# Mutating a nanobody against Ribonuclease 3

A histidine on a helix near the target's N-terminus was the landmark of this site, contacted by the starting nanobody's CDR1, CDR3 and framework alike. The target was Ribonuclease 3 from Fusobacteriota, a member of an enzyme family that cleaves double-stranded RNA.

Target sequence: MKNLLDLEHKLNYYFNDRNLLKNALLHKSLGNERKEYKNQTNERLELLGDAVLDLIVAEYLYKSYKNASEGPIAKLKAMIVSEPILAKISRQIGVGKFLMLSRGEVMSGGRNRESILADSFEAILGAVYIDSNLDEARVFALSHIKQYIDHIEENEDILDFKSILQEYVQKEFKTVPTYELVAERGPDHMKEFEIQVIVGNYKEKAVARNKKKAEQLSAKALCIKLGVKYNEAL

Starting nanobody: EVQLVESGGGLVQTGGSLRLSCTASGSLSDFNSMGWYRQVPGTQYELVAGITNGGKTGYEDSVKGRFTISRDNAKNTLYLQMNSLKPEDTGMYYCAGRELYSNGLSWGQGTQVTVSS

The structures and binding effects described here, however plausible, were computed rather than measured. Residues are numbered sequentially along each chain, not by an antibody scheme. All mutations were made in the nanobody, and each variant was built on and compared with the best design so far, called the reference.

## 1. Gly35→Tyr/Tyr101→Thr

Gly35 in CDR1 only grazed target His9, and Tyr101 in CDR3 had no consistent contact with the target. The variant ranked far lower than the starting design and was dropped.

No reliable binding pose emerged. A tyrosine ring may not have fitted where glycine lay close to the histidine, but the effects of the two mutations could not be separated.

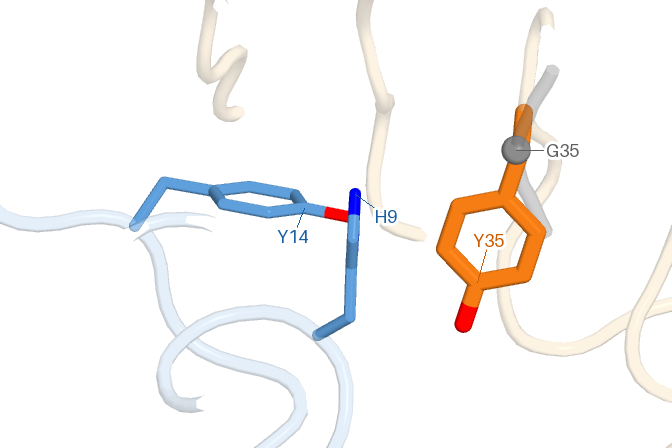
Gly35→Tyr with target His9 and Tyr14, showing the old residue in gray, the new side chain in orange and target residues in blue. In every panel, a dashed line is a polar contact in that particular model; the text counts only contacts that most of the models share.

## 2. Ile51→Leu/Arg98→Tyr

Ile51 in CDR2 made marginal contact with target Tyr14, while Arg98 in CDR3 lay against target His9 and Lys10. The pair was predicted to be neutral, so the starting design remained the reference.

Leu51 hydrogen-bonded to target Tyr14 through its backbone, an interaction that requires no particular side chain. Tyr98 kept the contact with target His9 but not with Lys10. Small gains and losses may have cancelled.

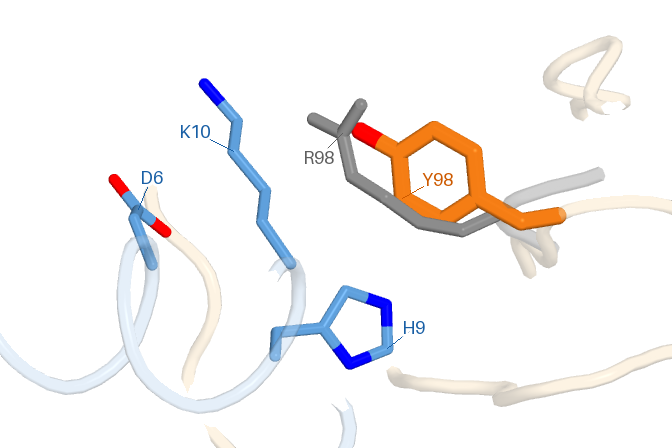
Arg98→Tyr with target Asp6, His9 and Lys10.

## 3. Gly58→Val

Gly58 in CDR2 sat just within reach of target Leu5 and Tyr14. With valine there, the nanobody was expected to be a much weaker binder, and glycine stayed.

The complex could not be modelled with confidence. Light contact at a glycine need not signal a cavity to fill: there may have been no room for a side chain, or the backbone may have needed glycine's conformational freedom.

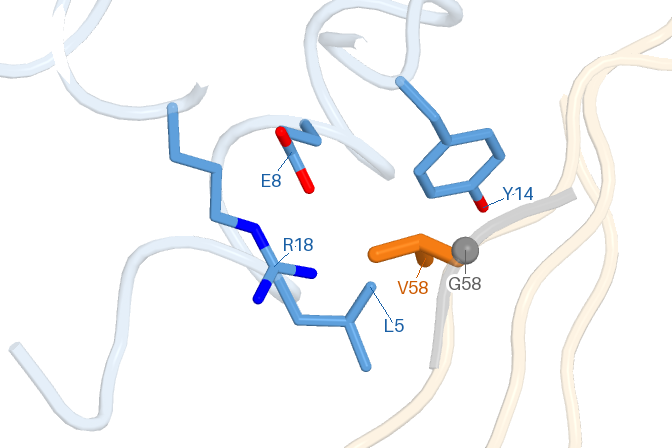
Gly58→Val laid onto the reference pose, with target Leu5, Glu8, Tyr14 and Arg18.

## 4. Ser33→Val

Ser33 in CDR1 hydrogen-bonded to both the backbone and the side chain of target His9. Replacing it was computed to be strongly favorable, and this variant became the reference.

Val33 gave up those bonds and rested against target His9 and Asn12. Elsewhere, binder Tyr101 gained contact with target Lys146, while binder Lys56 lost its packing against target Tyr14. Interface hydrogen bonds must repay the cost of stripping water from polar groups, and valine probably covered this patch without that cost on the binder's side.

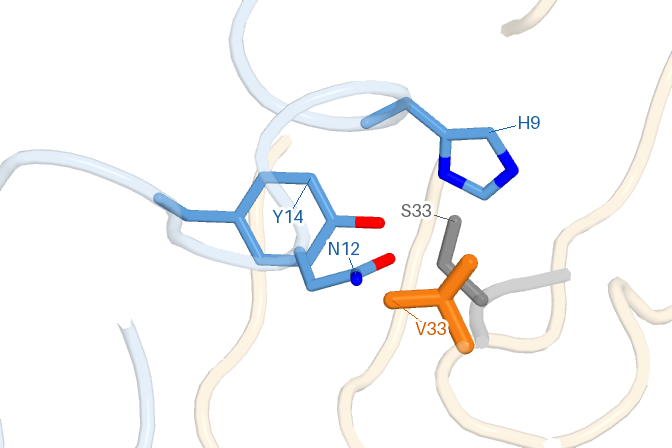
Ser33→Val with target His9, Asn12 and Tyr14.

## 5. Thr57→Ala

Thr57 in CDR2 merely brushed target Tyr14. Shortening it was expected neither to help nor to hurt, and the mutation was not kept.

Ala57 made the same faint contact, while neighbouring binder Lys56 switched from packing against target Tyr13 to hydrogen-bonding with it. The threonine side chain apparently contributed little.

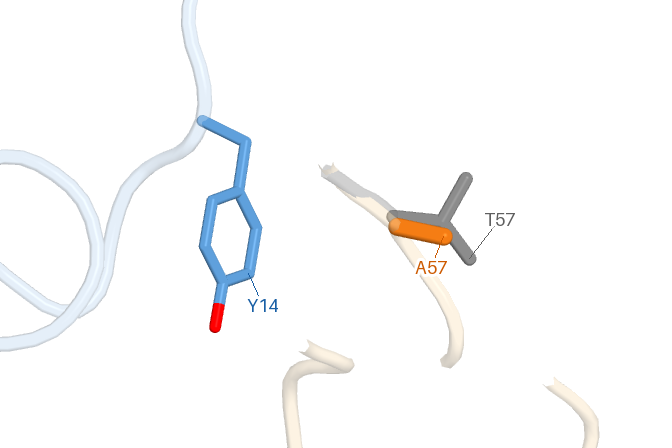
Thr57→Ala with target Tyr14.

## 6. Val33→Ser/Tyr59→Asn

Val33 covered target His9 and Asn12, and Tyr59 in CDR2 used its backbone to hydrogen-bond with target Arg18. The combination was predicted to be strongly deleterious, leaving the reference unchanged.

Ser33 again hydrogen-bonded to target His9, and Asn59 preserved the backbone bond. Binder Ile51 lost a backbone hydrogen bond that it made to target Tyr14 in the reference, and binder Tyr101 left target Lys146. Given variant 4, the return to serine probably explained much of the drop, although a cost from Asn59 could not be excluded.

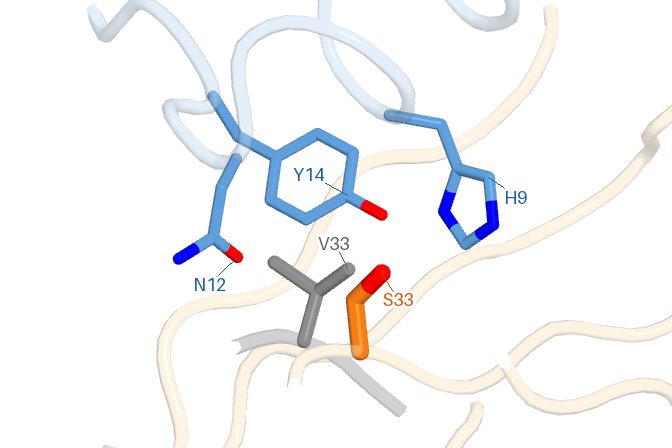
Val33→Ser with target His9, Asn12 and Tyr14.

## 7. Gly58→Phe

An aromatic ring replaced the glycine that lightly touched target Leu5 and Tyr14. This variant ranked far below the reference and was discarded.

As with valine at this position, no dependable pose was found. That a small branched side chain and a large flat one fared alike suggested a need for glycine's size or flexibility.

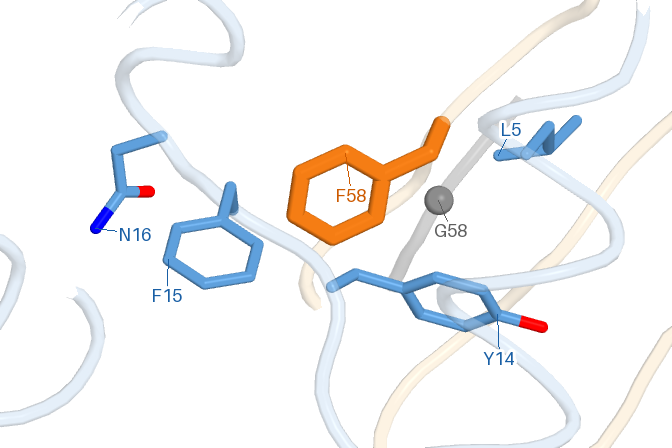
Gly58→Phe with target Leu5, Tyr14, Phe15 and Asn16.

## 8. Asn32→Arg

Asn32 in CDR1 leaned on target Asn12. Arginine was expected to hurt binding and was not carried forward.

Arg32 retained that contact, reached target Ser143 and hydrogen-bonded to its backbone. Binder Arg98 also gained a hydrogen bond to target Asn12. These added contacts did not explain the result. Desolvating and ordering a long, charged side chain may have cost more than they returned.

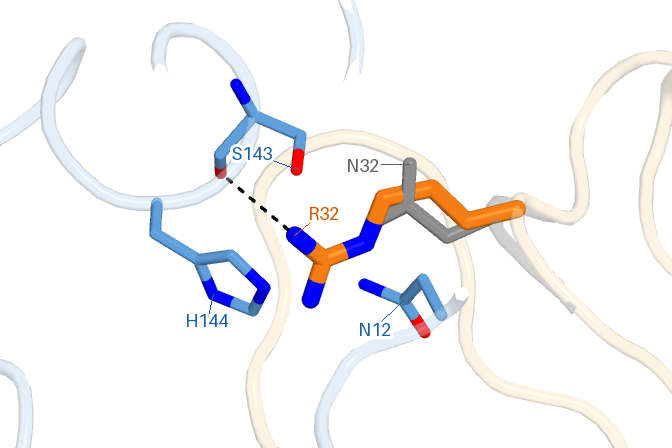
Asn32→Arg with target Asn12, Ser143 and His144.

## 9. Val33→Thr

This mutation swapped a methyl for a hydroxyl in the side chain lying against target His9 and Asn12. It was computed to be unfavorable, so valine remained.

Thr33 kept the packing and added hydrogen bonds to the backbone and side chain of target His9, while binder Tyr101 lost contact with target Lys146. Because threonine and valine are nearly the same shape, the comparison pointed to polarity. As with serine, the hydroxyl's bonds seemed not to repay its burial.

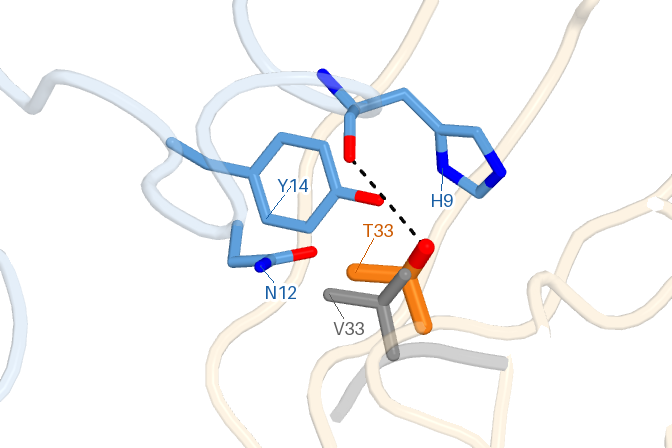
Val33→Thr with target His9, Asn12 and Tyr14.

## 10. Lys56→Arg/Arg98→Phe

Lys56 in CDR2 lay along target Tyr13 and hydrogen-bonded to target Asn16. In this reference, Arg98 hydrogen-bonded to the backbone of target His9. The double mutant was expected to be a stronger binder and became the reference, with both mutations joining Val33.

Arg56 kept the lysine's contacts and added packing against target Tyr14, a hydrogen bond to that residue's backbone and a salt bridge to target Glu136. Phe98 settled against target Lys10. Further along CDR3, Leu100 gained contact with target His144, and binder Tyr101 traded target Lys146 for Gln147 while its backbone bonded to target Gln92. Binder Asn32 lost contact with target Asn12.

Arginine's broad guanidinium group can serve several polar partners at once, and phenylalanine may have suited the target lysine's hydrocarbon stem better than another positive charge did. Neither mutation was tested alone, so the credit belonged to the pair.

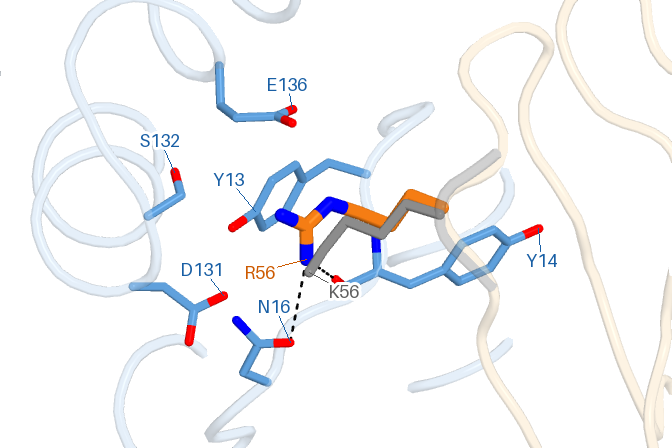
Lys56→Arg with target Tyr13, Tyr14, Asn16, Asp131, Ser132 and Glu136.

## 11. Gly104→Lys

Gly104 in CDR3 had no lasting contact with the target. The mutation was predicted to be neutral and was not adopted.

Lys104 found no steady partner either, and probably remained in solvent. The backbone bond from binder Tyr101 to target Gln92 disappeared at no evident cost.

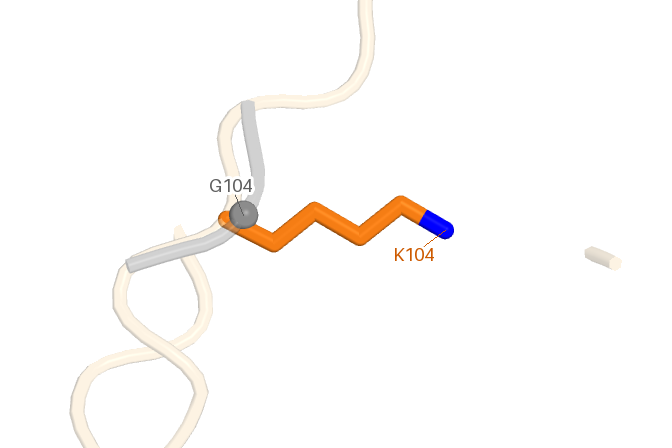
Gly104→Lys, with no target residue near enough to be drawn.

## 12. Thr57→Ala/Asn103→Glu

Both residues were peripheral, with Thr57 skimming target Tyr14 and Asn103 in CDR3 just reaching target Gln92. The variant ranked about level with the reference, which was retained.

Ala57 stayed in slight contact, and Glu103 made no persistent contact. Binder Tyr101 exchanged its backbone bond to target Gln92 for packing against it, and gained a hydrogen bond to target His144. This edge of the interface seemed to allow several comparable arrangements.

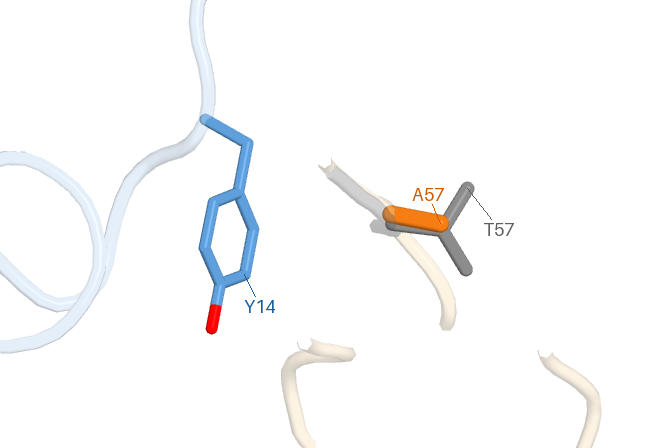
Thr57→Ala beside target Tyr14.

## 13. Ile51→Val/Thr57→Trp

Ile51 held target Tyr14 through a backbone hydrogen bond, and Thr57 lay at the fringe of the same residue. Together the mutations were predicted to be deleterious, and neither was kept.

Val51 lost the bond, and Trp57 made only glancing contact despite its size. Binder Arg56 stopped packing against target Tyr14, and binder Tyr101 lost its bond to target Gln92. In return, binder Val33 reached target Tyr14, and binder Tyr37 and Arg56 hydrogen-bonded to target His9 and Tyr13, respectively. Either mutation may have disturbed how CDR2 sat against the target loop.

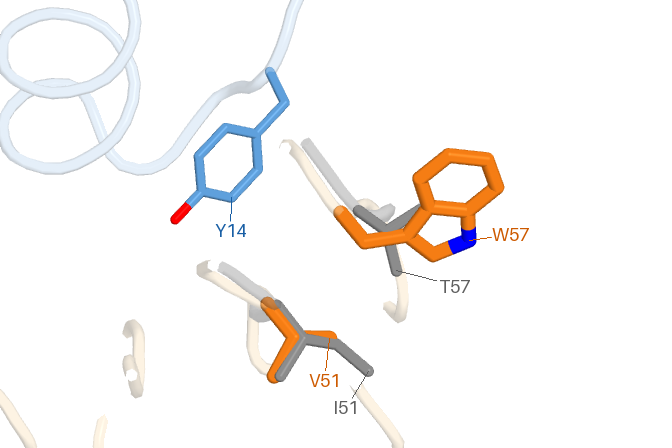
Ile51→Val/Thr57→Trp with target Tyr14.

## 14. Val33→His/Gly58→Arg

Val33 sat against target His9 and Asn12, and Gly58 lay near target Leu5 and Tyr14. Enlarging both was computed to be highly unfavorable, and the reference stood.

The nanobody could not be placed on the target with confidence. Arg58 alone might have been responsible, since valine and phenylalanine there had the same effect, so histidine at position 33 could not be judged separately.

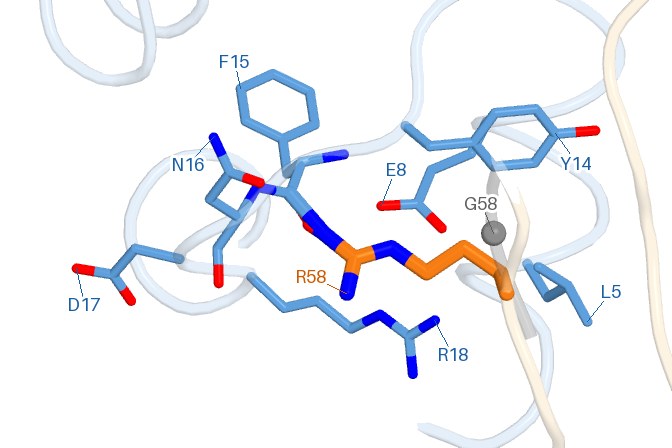
Gly58→Arg with nearby target residues, including Leu5, Glu8, Tyr14 and Arg18.

## The final design

The best design was variant 10, carrying Ser33→Val/Lys56→Arg/Arg98→Phe. It ranked far higher than the starting nanobody, and its interface was predicted with confidence.

Final nanobody: EVQLVESGGGLVQTGGSLRLSCTASGSLSDFNVMGWYRQVPGTQYELVAGITNGGRTGYEDSVKGRFTISRDNAKNTLYLQMNSLKPEDTGMYYCAGFELYSNGLSWGQGTQVTVSS

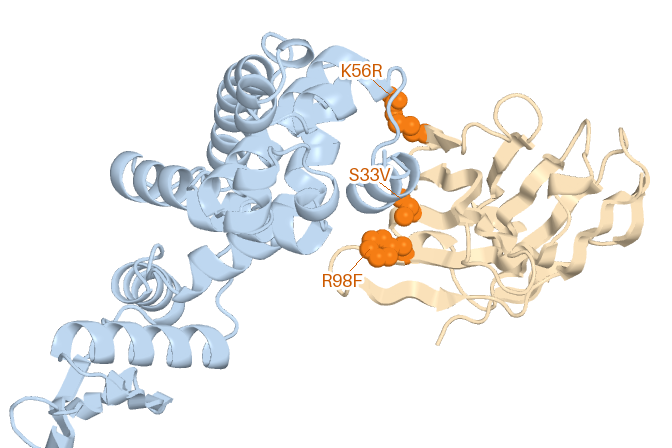
The whole final complex, with the target in pale blue, the nanobody in pale orange and side chains that differ from the start as orange spheres.

## What this target wants from a binder

Against the target's N-terminal helix, the predictions favored nonpolar side chains. The clearest case was binder position 33, where valine on target His9 and Asn12 outranked both serine and threonine. Binder Leu47 covered target Leu5 and His9, and binder Phe98 lay against target Lys10.

Along the adjoining target loop, the favored design combined packing with polar bonds. Binder Arg56 spanned target Tyr13, Tyr14, Asn16 and Glu136, although its predicted benefit was seen only together with Phe98. Target Tyr14 also met binder Thr52 and the backbone of binder Ile51. Just beyond, target Arg18 bonded to the backbone of binder Tyr59 and formed a salt bridge with binder Asp61. In CDR3, Leu100 contacted target Asn12, Ser143 and His144, and binder Tyr101 reached target Gln92 and Gln147. Binder positions 47, 52, 61 and 100 were never varied, so their roles rested on modelled contacts alone.

The predictions favored keeping glycine at binder position 58 and avoiding a hydroxyl at 33 or arginine at 32. They also disfavored Gly35→Tyr/Tyr101→Thr and Ile51→Val/Thr57→Trp as pairs, while alanine at 57 and the charges tried at 103 and 104 made little difference. Extra hydrogen bonds alone were a poor guide to predicted binding, which seemed to depend more on matching each side chain's size and polarity to its surroundings.